Scientist: The target is a bacterial acyltransferase: MSFAKGIDIRSPHLVEIGHHVSFGKNFTCEVDVRIGNHVLVSSNVSFIGKDHPFEDPSTTVYEAARLDNSFVEVGSDVLIGFGSIIVGSVRVGDGCIIGAGSVVVQDLPPYTVCAGVPAKPIRPRYRHSSEGELQPESPPERVD

The starting nanobody, numbered sequentially along its chain: EVQLVESGGGLVQAGGSLRLSCVASGIIISKNFMAWYRQPPGNERDWVATIDKRYLQLADSVKGRFTVSRDNAKNTLYLQMNSLEPEDTATYYCWDSNDRIWGQGTLVTVSS

Predicted complex (target, then binder):
């Protein structure tokens, strides 16, 4: 586990981080979190909870009770691109690549390149060959 | 062994409709991230739609025209394609993201 300057992890009930996880500068986490192994979190990435409910016409956003803690679950062999934001309770599948500046509000499929606001699948991570399907190696498992 | 078998492709006039099917074996389709991709002639495979337990997403180019669904009793994924355009011409593939398995594809040709 490696931290750069400006890391801020506030008040979660659960923080589980595997081995070979690197965080860039200004990482902010306001939610419960589980991260697997061999994960690169780039700079200016934030994991944030949902704010206040806003669909009850009998109250204002200011007066509504804050939602329960969110839980972000990140698999292994994941890249989270620079400046991305993960909002609410989200599972990021093993081998997922999240492009820079993405806003993730839904679960993301494994072994897929995803990006955008909101983040969506773009293509499978590994290229398919004309003579057959590429068979990527199992997610890396490195122990130091 | 996981297998995905697409069917339902064919030749259709612009403005027409087709429904593609992807019958799965060796997996329980409702537990996985299932997707449709399409490969226009001479091009890369483009994402069309994804469905899992909680979410359904469609590419912007097909929103309002295509619908994805599944029938868990038949372990089958569907792509309903309406208001077809010549640009929709492609081989359509069913994809299991969890197991990284493609189907063999079904060709859709849309003539003007």
């Amino acid at each position: 586990m490696s931290f750069a300057k400006g890391i801020d992890i506030r008040s979660p009930h659960l923080v589980e981080i595997g081995h070979h996880v690197s965080f860039g500068k200004n990482f902010t986490c306001e939610v419960d979190v589980r991260i697997g192994n061999h994960v690169l979190v780039s700079s200016n990435v934030s994991f944030i909870g949902k704010d206040h409910p806003f669909e009850d016409p009998s109250t204002t956003v200011y007066e509504a009770a804050r939602l329960d803690n969110s839980f972000v679950e990140v698999g292994s062999d994941v890249l989270i691109g620079f400046g991305s934001i993960i909002v609410g309770s989200v599972r990021v599948g093993d081998g997922c690549i999240i492009g820079a500046g993405s806003v993730v509000v839904q679960d993301l499929p494994p072994y897929t390149v995803c990006a955008g606001v909101p983040a969506k699948p773009i293509r499978p991570r590994y290229r398919h060959s004309s003579e057959g399907e590429l068979q990527p190696e199992s997610p890396p498992e490195r122990v130091d | 062994e996981v297998q995905l078998v697409e069917s339902g492709g064919g030749l259709v006039q612009a403005g027409g409709s087709l429904r593609l099917s992807c019958v799965a074996s060796g997996i329980i389709i409702s537990k996985n991230f299932m997707a449709w991709y399409r490969q226009p002639p001479g091009n890369e495979r483009d994402w069309v739609a994804t469905i899992d337990k909680r979410y359904l997403q469609l590419a912007d180019s097909v929103k309002g025209r295509f619908t994805v669904s599944r029938d868990n009793a038949k372990n089958t994924l569907y792509l309903q394609m309406n208001s077809l355009e010549p640009e929709d011409t492609a081989t359509y593939y069913c994809w299991d993201s969890n197991d990284r398995i493609w189907g063999q594809g079904t060709l859709v040709t849309v003539s003007s």

Colleague: All structures and binding outcomes here are computer predictions, not measurements.

Scientist: The first candidate is Q57M, in the binder's CDR2. What happens?

Colleague: Predicted affinity is far lower. Q57 rests against the target's Q106 and hydrogen-bonds to it, whereas the variant has no reliably modelled pose. Methionine lacks the amide, so that bond may matter in this starting context. The start remains the incumbent, our running best.

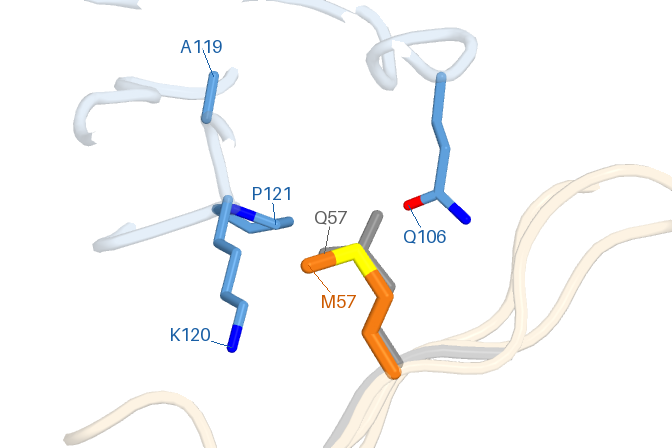
Q57M laid onto the earlier pose near target Q106, A119, K120 and P121, with the old side chain gray, the new one orange and target residues blue. The close-ups each come from a single predicted structure, whose polar contacts are dashed; only those that persist from model to model count as bonds in the text.

Scientist: What about F33S in CDR1 with K53I in CDR2?

Colleague: The pair is predicted to be very harmful, and the model finds no convincing complex. F33 lies across the target loop from D107 to P110, while K53 makes no lasting contact. I suspect the lost ring, though the edits come together.

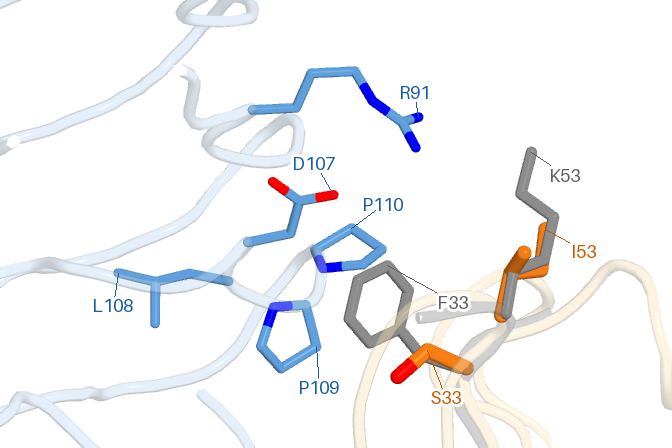
F33S and K53I laid onto the earlier pose, near target R91 and D107 to P110.

Scientist: And F33V alone?

Colleague: Again predicted affinity is much lower, with no dependable pose. Valine is hydrophobic but short, which suggests that covering the target's L108, P109 and P110 takes a broad side chain.

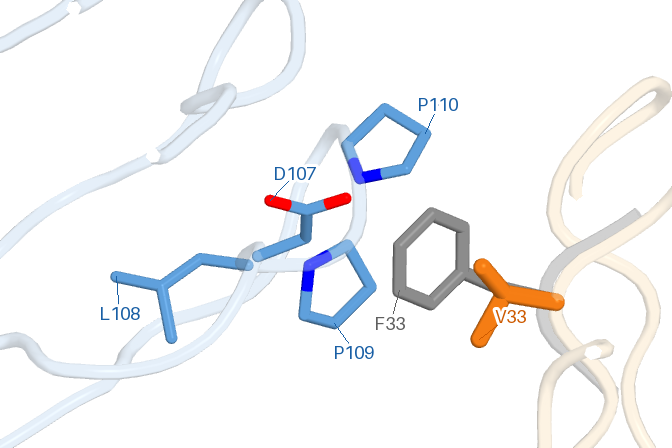
F33V laid onto the earlier pose, beside target D107 to P110.

Scientist: What does Y55T do in CDR2?

Colleague: It is predicted to be strongly beneficial, and becomes the incumbent. Y55 contacts the target's Q106 and D107; threonine keeps only Q106. The binder's Q57 stops packing against Q106 but gains a hydrogen bond to the backbone of target A119. Perhaps a smaller side chain lets CDR2 settle more comfortably.

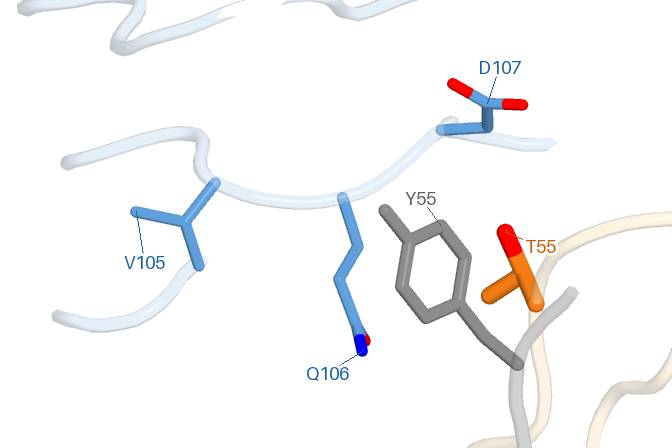
Y55T beside target V105, Q106 and D107.

Scientist: Next are T55D and L56Y in CDR2, with S97T in CDR3.

Colleague: Predicted affinity is far lower than the incumbent's. D55 only grazes target Q106, as does position 56 before and after. T97 adds target P109 to its P110 contact, while Q57 trades the A119 bond for packing against Q106. An aspartate near the target's acidic D107 could be unfavorable, but no edit is isolated.

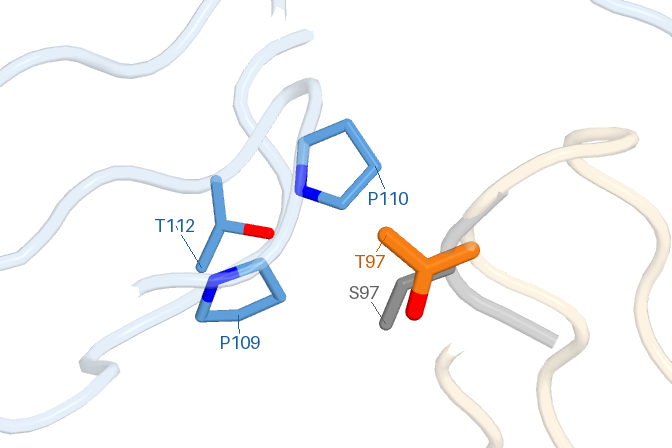
S97T beside target P109, P110 and T112.

Scientist: How about F33G, L58K and R100Y, one in each CDR?

Colleague: They are predicted to be severely deleterious, leaving no trustworthy pose. Glycine removes the ring at 33, lysine adds positive charge where L58 skims target K120, and tyrosine replaces an arginine lying against target Y111 and Y126. Given F33V, the glycine alone might suffice.

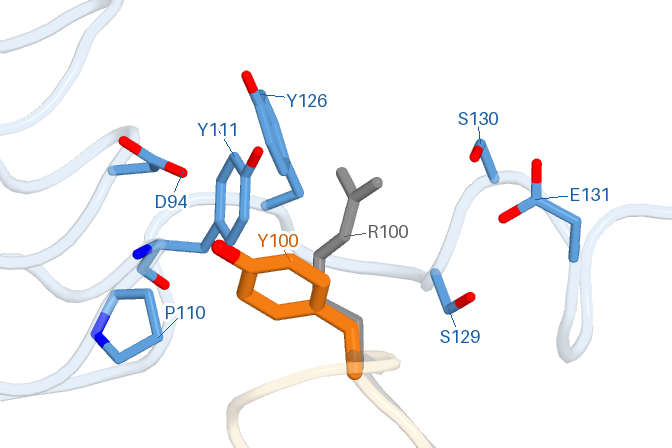
R100Y laid onto the earlier pose, with target residues including P110, Y111 and Y126.

Scientist: Suppose F33W comes with D99E and R100S in CDR3.

Colleague: That candidate has much lower predicted affinity. W33 still covers target D107 to P110, and in a shifted pose the binder's T50 reaches P109. Position 99 has no steady contact either way. S100 loses target Y126 and hardly reaches Y111, so the shortened side chain is a plausible cause.

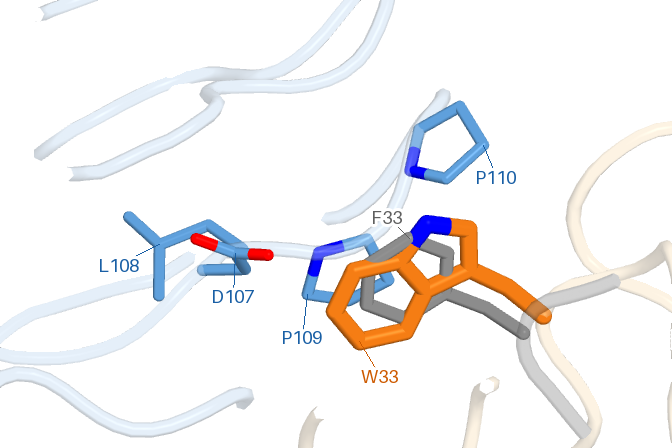
F33W beside target D107 to P110.

Scientist: And D52S and T55S in CDR2, plus S97A?

Colleague: Together they are predicted to be neutral, so the incumbent stays. S52 removes a negative charge near target D107, S55 only brushes Q106 and D107, and A97 keeps the P110 contact. The binder's R45 gains packing and a hydrogen bond with target H128, while Q57 loses its bond to Q106. Gains and losses may cancel.

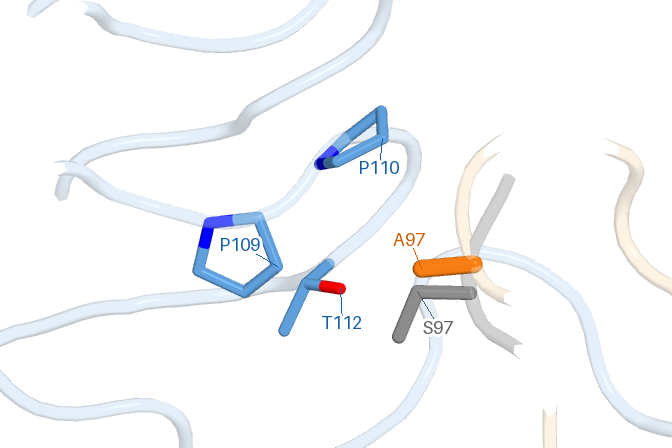
S97A beside target P109, P110 and T112.

Scientist: What about F33W with D99N?

Colleague: Predicted affinity is higher, making this the incumbent. W33 covers the same loop as phenylalanine, and N99, like D99, stays off the target. The pose moves: T50 meets target P109, while T55's packing against Q106 and Q57's bond to A119 go. The larger ring may suit the prolines, though removing a charge could also contribute. Since F33W appears here too, the earlier drop with it points toward R100S or D99E.

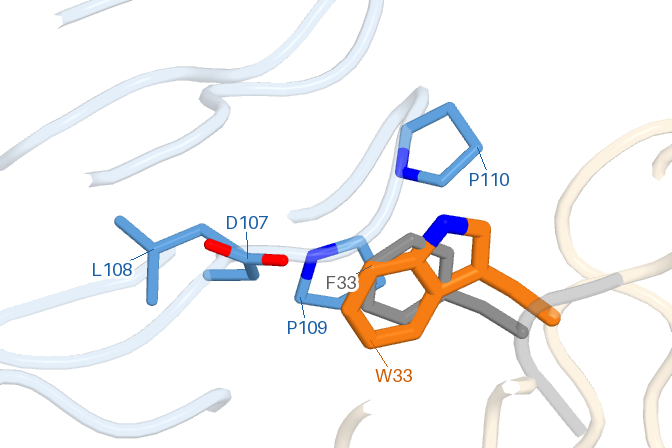
F33W with target D107, L108, P109 and P110.

Scientist: Does L56I change anything?

Colleague: It is predicted to be harmless, with no gain to carry forward. Leucine has no stable target contact, and its isomer merely grazes Q106.

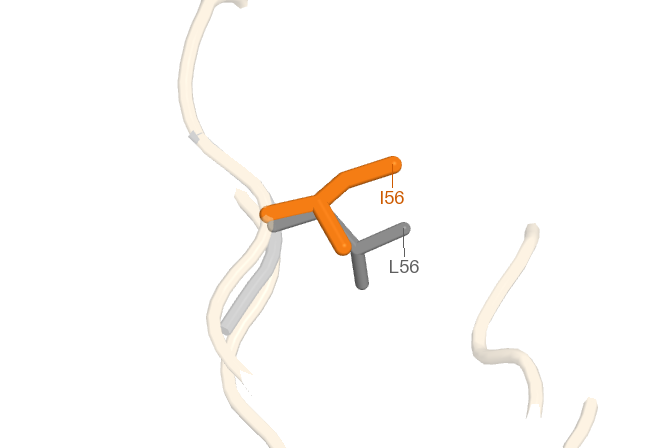
L56I, with no target residue near enough to draw.

Scientist: And L58Y, further along CDR2?

Colleague: Predicted affinity is about unchanged, so the incumbent holds. Both side chains only skim target K120, and T50 loses its P109 contact at no evident cost. This peripheral position seems to have room for a ring.

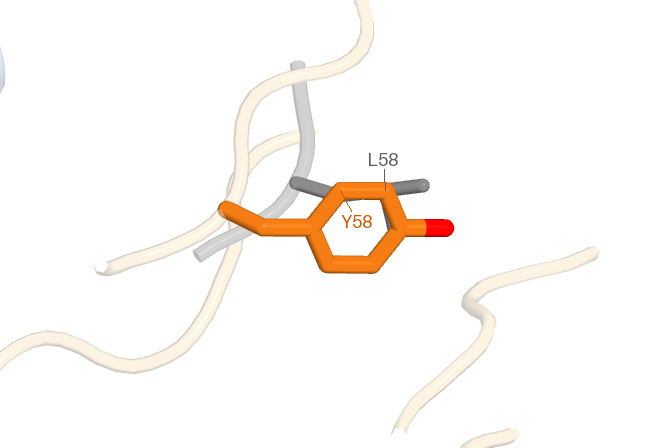
L58Y, with no target residue close enough to show.

Scientist: What happens with T55H?

Colleague: The edit is predicted to be harmful. T55 by now only brushes target D107, whereas histidine presses against Q106 and D107, as tyrosine did. The pose shifts and Q57 loses its hydrogen bond to Q106. A ring here seems to add contact at the expense of the neighbors' fit.

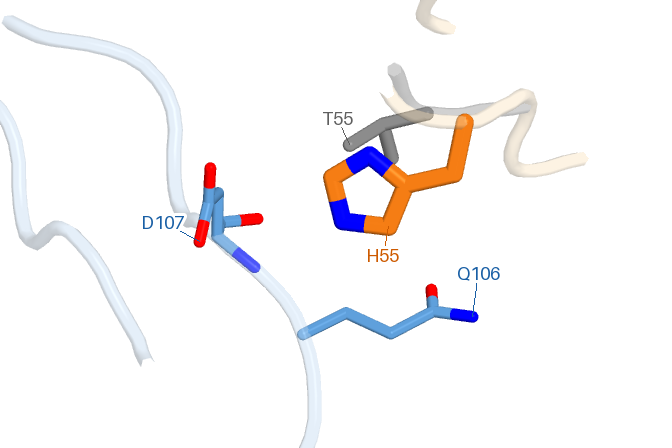
T55H beside target Q106 and D107.

Scientist: Take D52S, Q57M and L58Y together.

Colleague: The combination is predicted to be helpful and becomes the incumbent. S52 removes the like charge near target D107. M57 gives up the Q106 hydrogen bond and instead lies against Q106 and P121, a sensible partner for a hydrophobic chain. Y58 still skims K120, and the shifted pose loses T50's contact with P109. No single edit can take credit, but Q57M alone was predicted to be very harmful in the starting design, so its effect apparently depends on its surroundings.

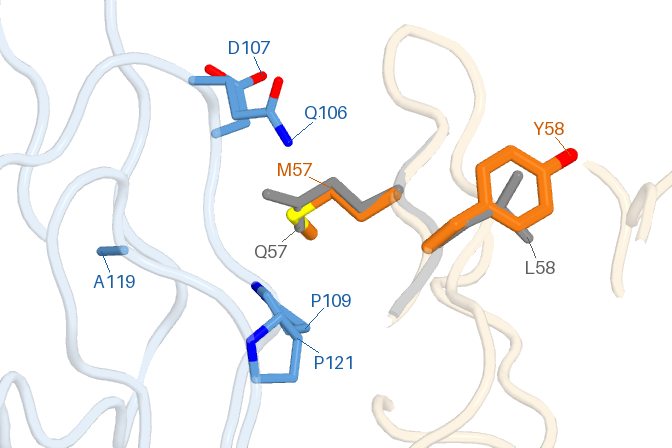
Q57M and L58Y, with the old binder laid onto the new pose, near target Q106, D107, P109, A119 and P121.

Scientist: How do N32E and M34L in CDR1 fare with K53E?

Colleague: They are predicted to be neutral and aren't kept. The pose moves, but none of these positions holds a contact with the target before or after, which may explain why even a charge reversal is tolerated.

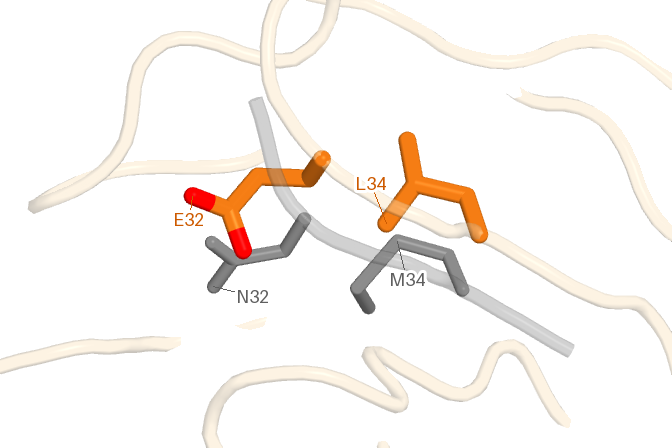
N32E and M34L, with no target residue within drawing range.

Scientist: And I28D with M34L, both in CDR1?

Colleague: Predicted affinity stays about level, and the incumbent stands. Neither position engages the target, even when 28 goes from hydrophobic to acidic.

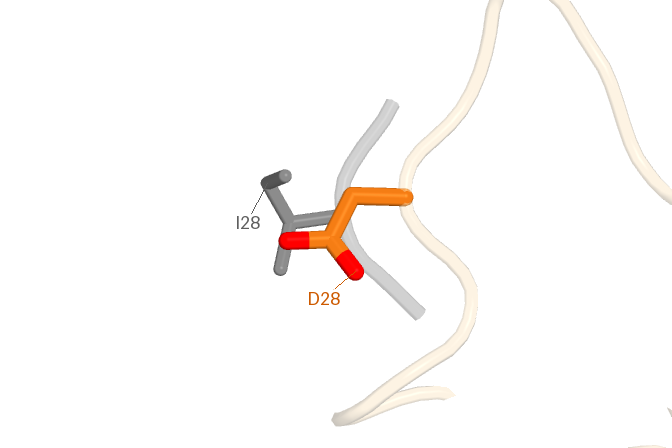
I28D, with no target residue near enough to show.

Scientist: What if M34L is paired with L56I?

Colleague: The pair is predicted to be harmless but no improvement. Position 34 stays off the target and 56 still just grazes Q106, so these conservative swaps leave the incumbent in place.

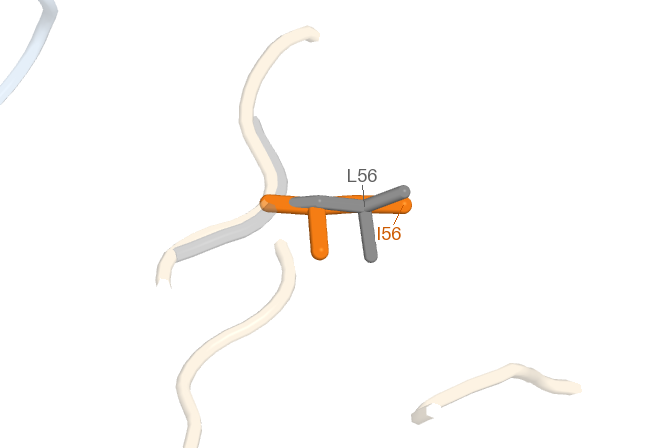
L56I, with no target residue close enough to draw.

Scientist: What about R54K and M57F in CDR2?

Colleague: Predicted affinity is much the same, so neither is adopted. R54 forms a salt bridge with target D107 but also sits near the positive R91; lysine loses both interactions. In a shifted pose, F57 keeps target Q106 and P121 and adds K120. Extra packing might offset the lost bridge, or the bridge may be worth little beside R91.

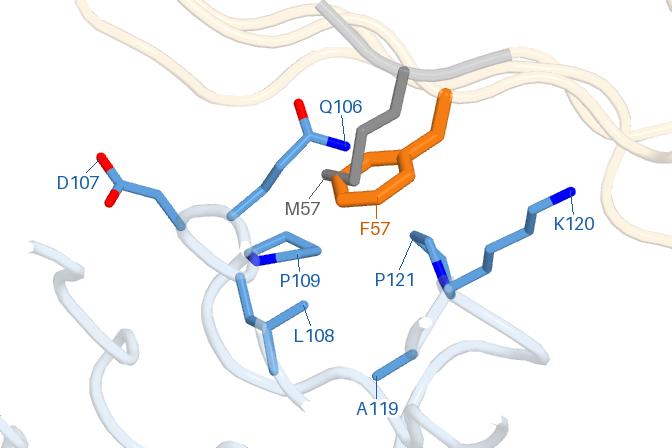
M57F near target Q106, K120 and P121 and their neighbors.

Scientist: And M57L, with W95T and I101H in CDR3?

Colleague: They are predicted to be strongly deleterious. L57 keeps methionine's contacts, but T95 loses tryptophan's packing against target P124, and H101 gains only a glancing contact with E133. As the pose shifts, the binder's N98 and N99 engage target Y111, R100 leaves it, and K63 approaches the like-charged K120. Losing W95 is my main suspect, though it isn't isolated.

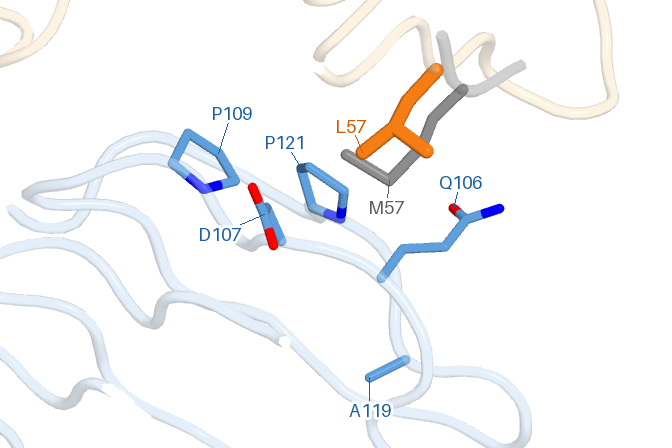
M57L near target Q106, D107, P109, A119 and P121.

Scientist: Which design comes out best overall?

Colleague: The one carrying F33W, D52S, Y55T, Q57M, L58Y and D99N. Its modelled interface is confident, and its predicted affinity is far higher than the start's.

Its sequence is: EVQLVESGGGLVQAGGSLRLSCVASGIIISKNWMAWYRQPPGNERDWVATISKRTLMYADSVKGRFTVSRDNAKNTLYLQMNSLEPEDTATYYCWDSNNRIWGQGTLVTVSS

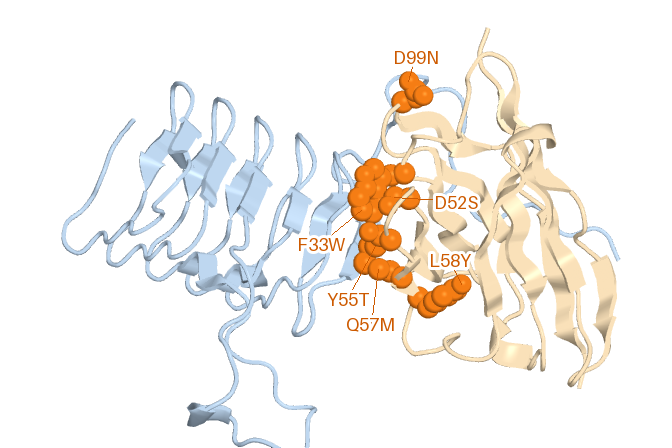
The final complex, with the target pale blue, the binder pale orange and side chains that differ from the start as orange spheres.

Scientist: So what does this target want from a binder?

Colleague: The predictions favor aromatic cover for its proline-rich surface. That means phenylalanine or tryptophan at binder position 33, over the target's D107 to P110 loop. Along the target's strand, binder W47 meets K120 and P121, Y37 meets R123 and P124, and W95 and W102 also meet P124. The framework residues among these are never varied, so their importance is inferred from contacts alone.

Around that core, the predictions favor a small, uncharged residue such as threonine at 55, beside target Q106. With the other edits in place, methionine or phenylalanine at 57 spans Q106 and P121. A small residue at 97 sits against P110, and the long R100 reaches Y111 and Y126. Binder D60 and R54 form salt bridges with target K120 and D107, though the latter appears dispensable alongside F57.

The changes to avoid are a small side chain at 33 and a ring at 55. With less certainty, avoid shrinking W95 or R100, or placing acidic residues close to the target's D107.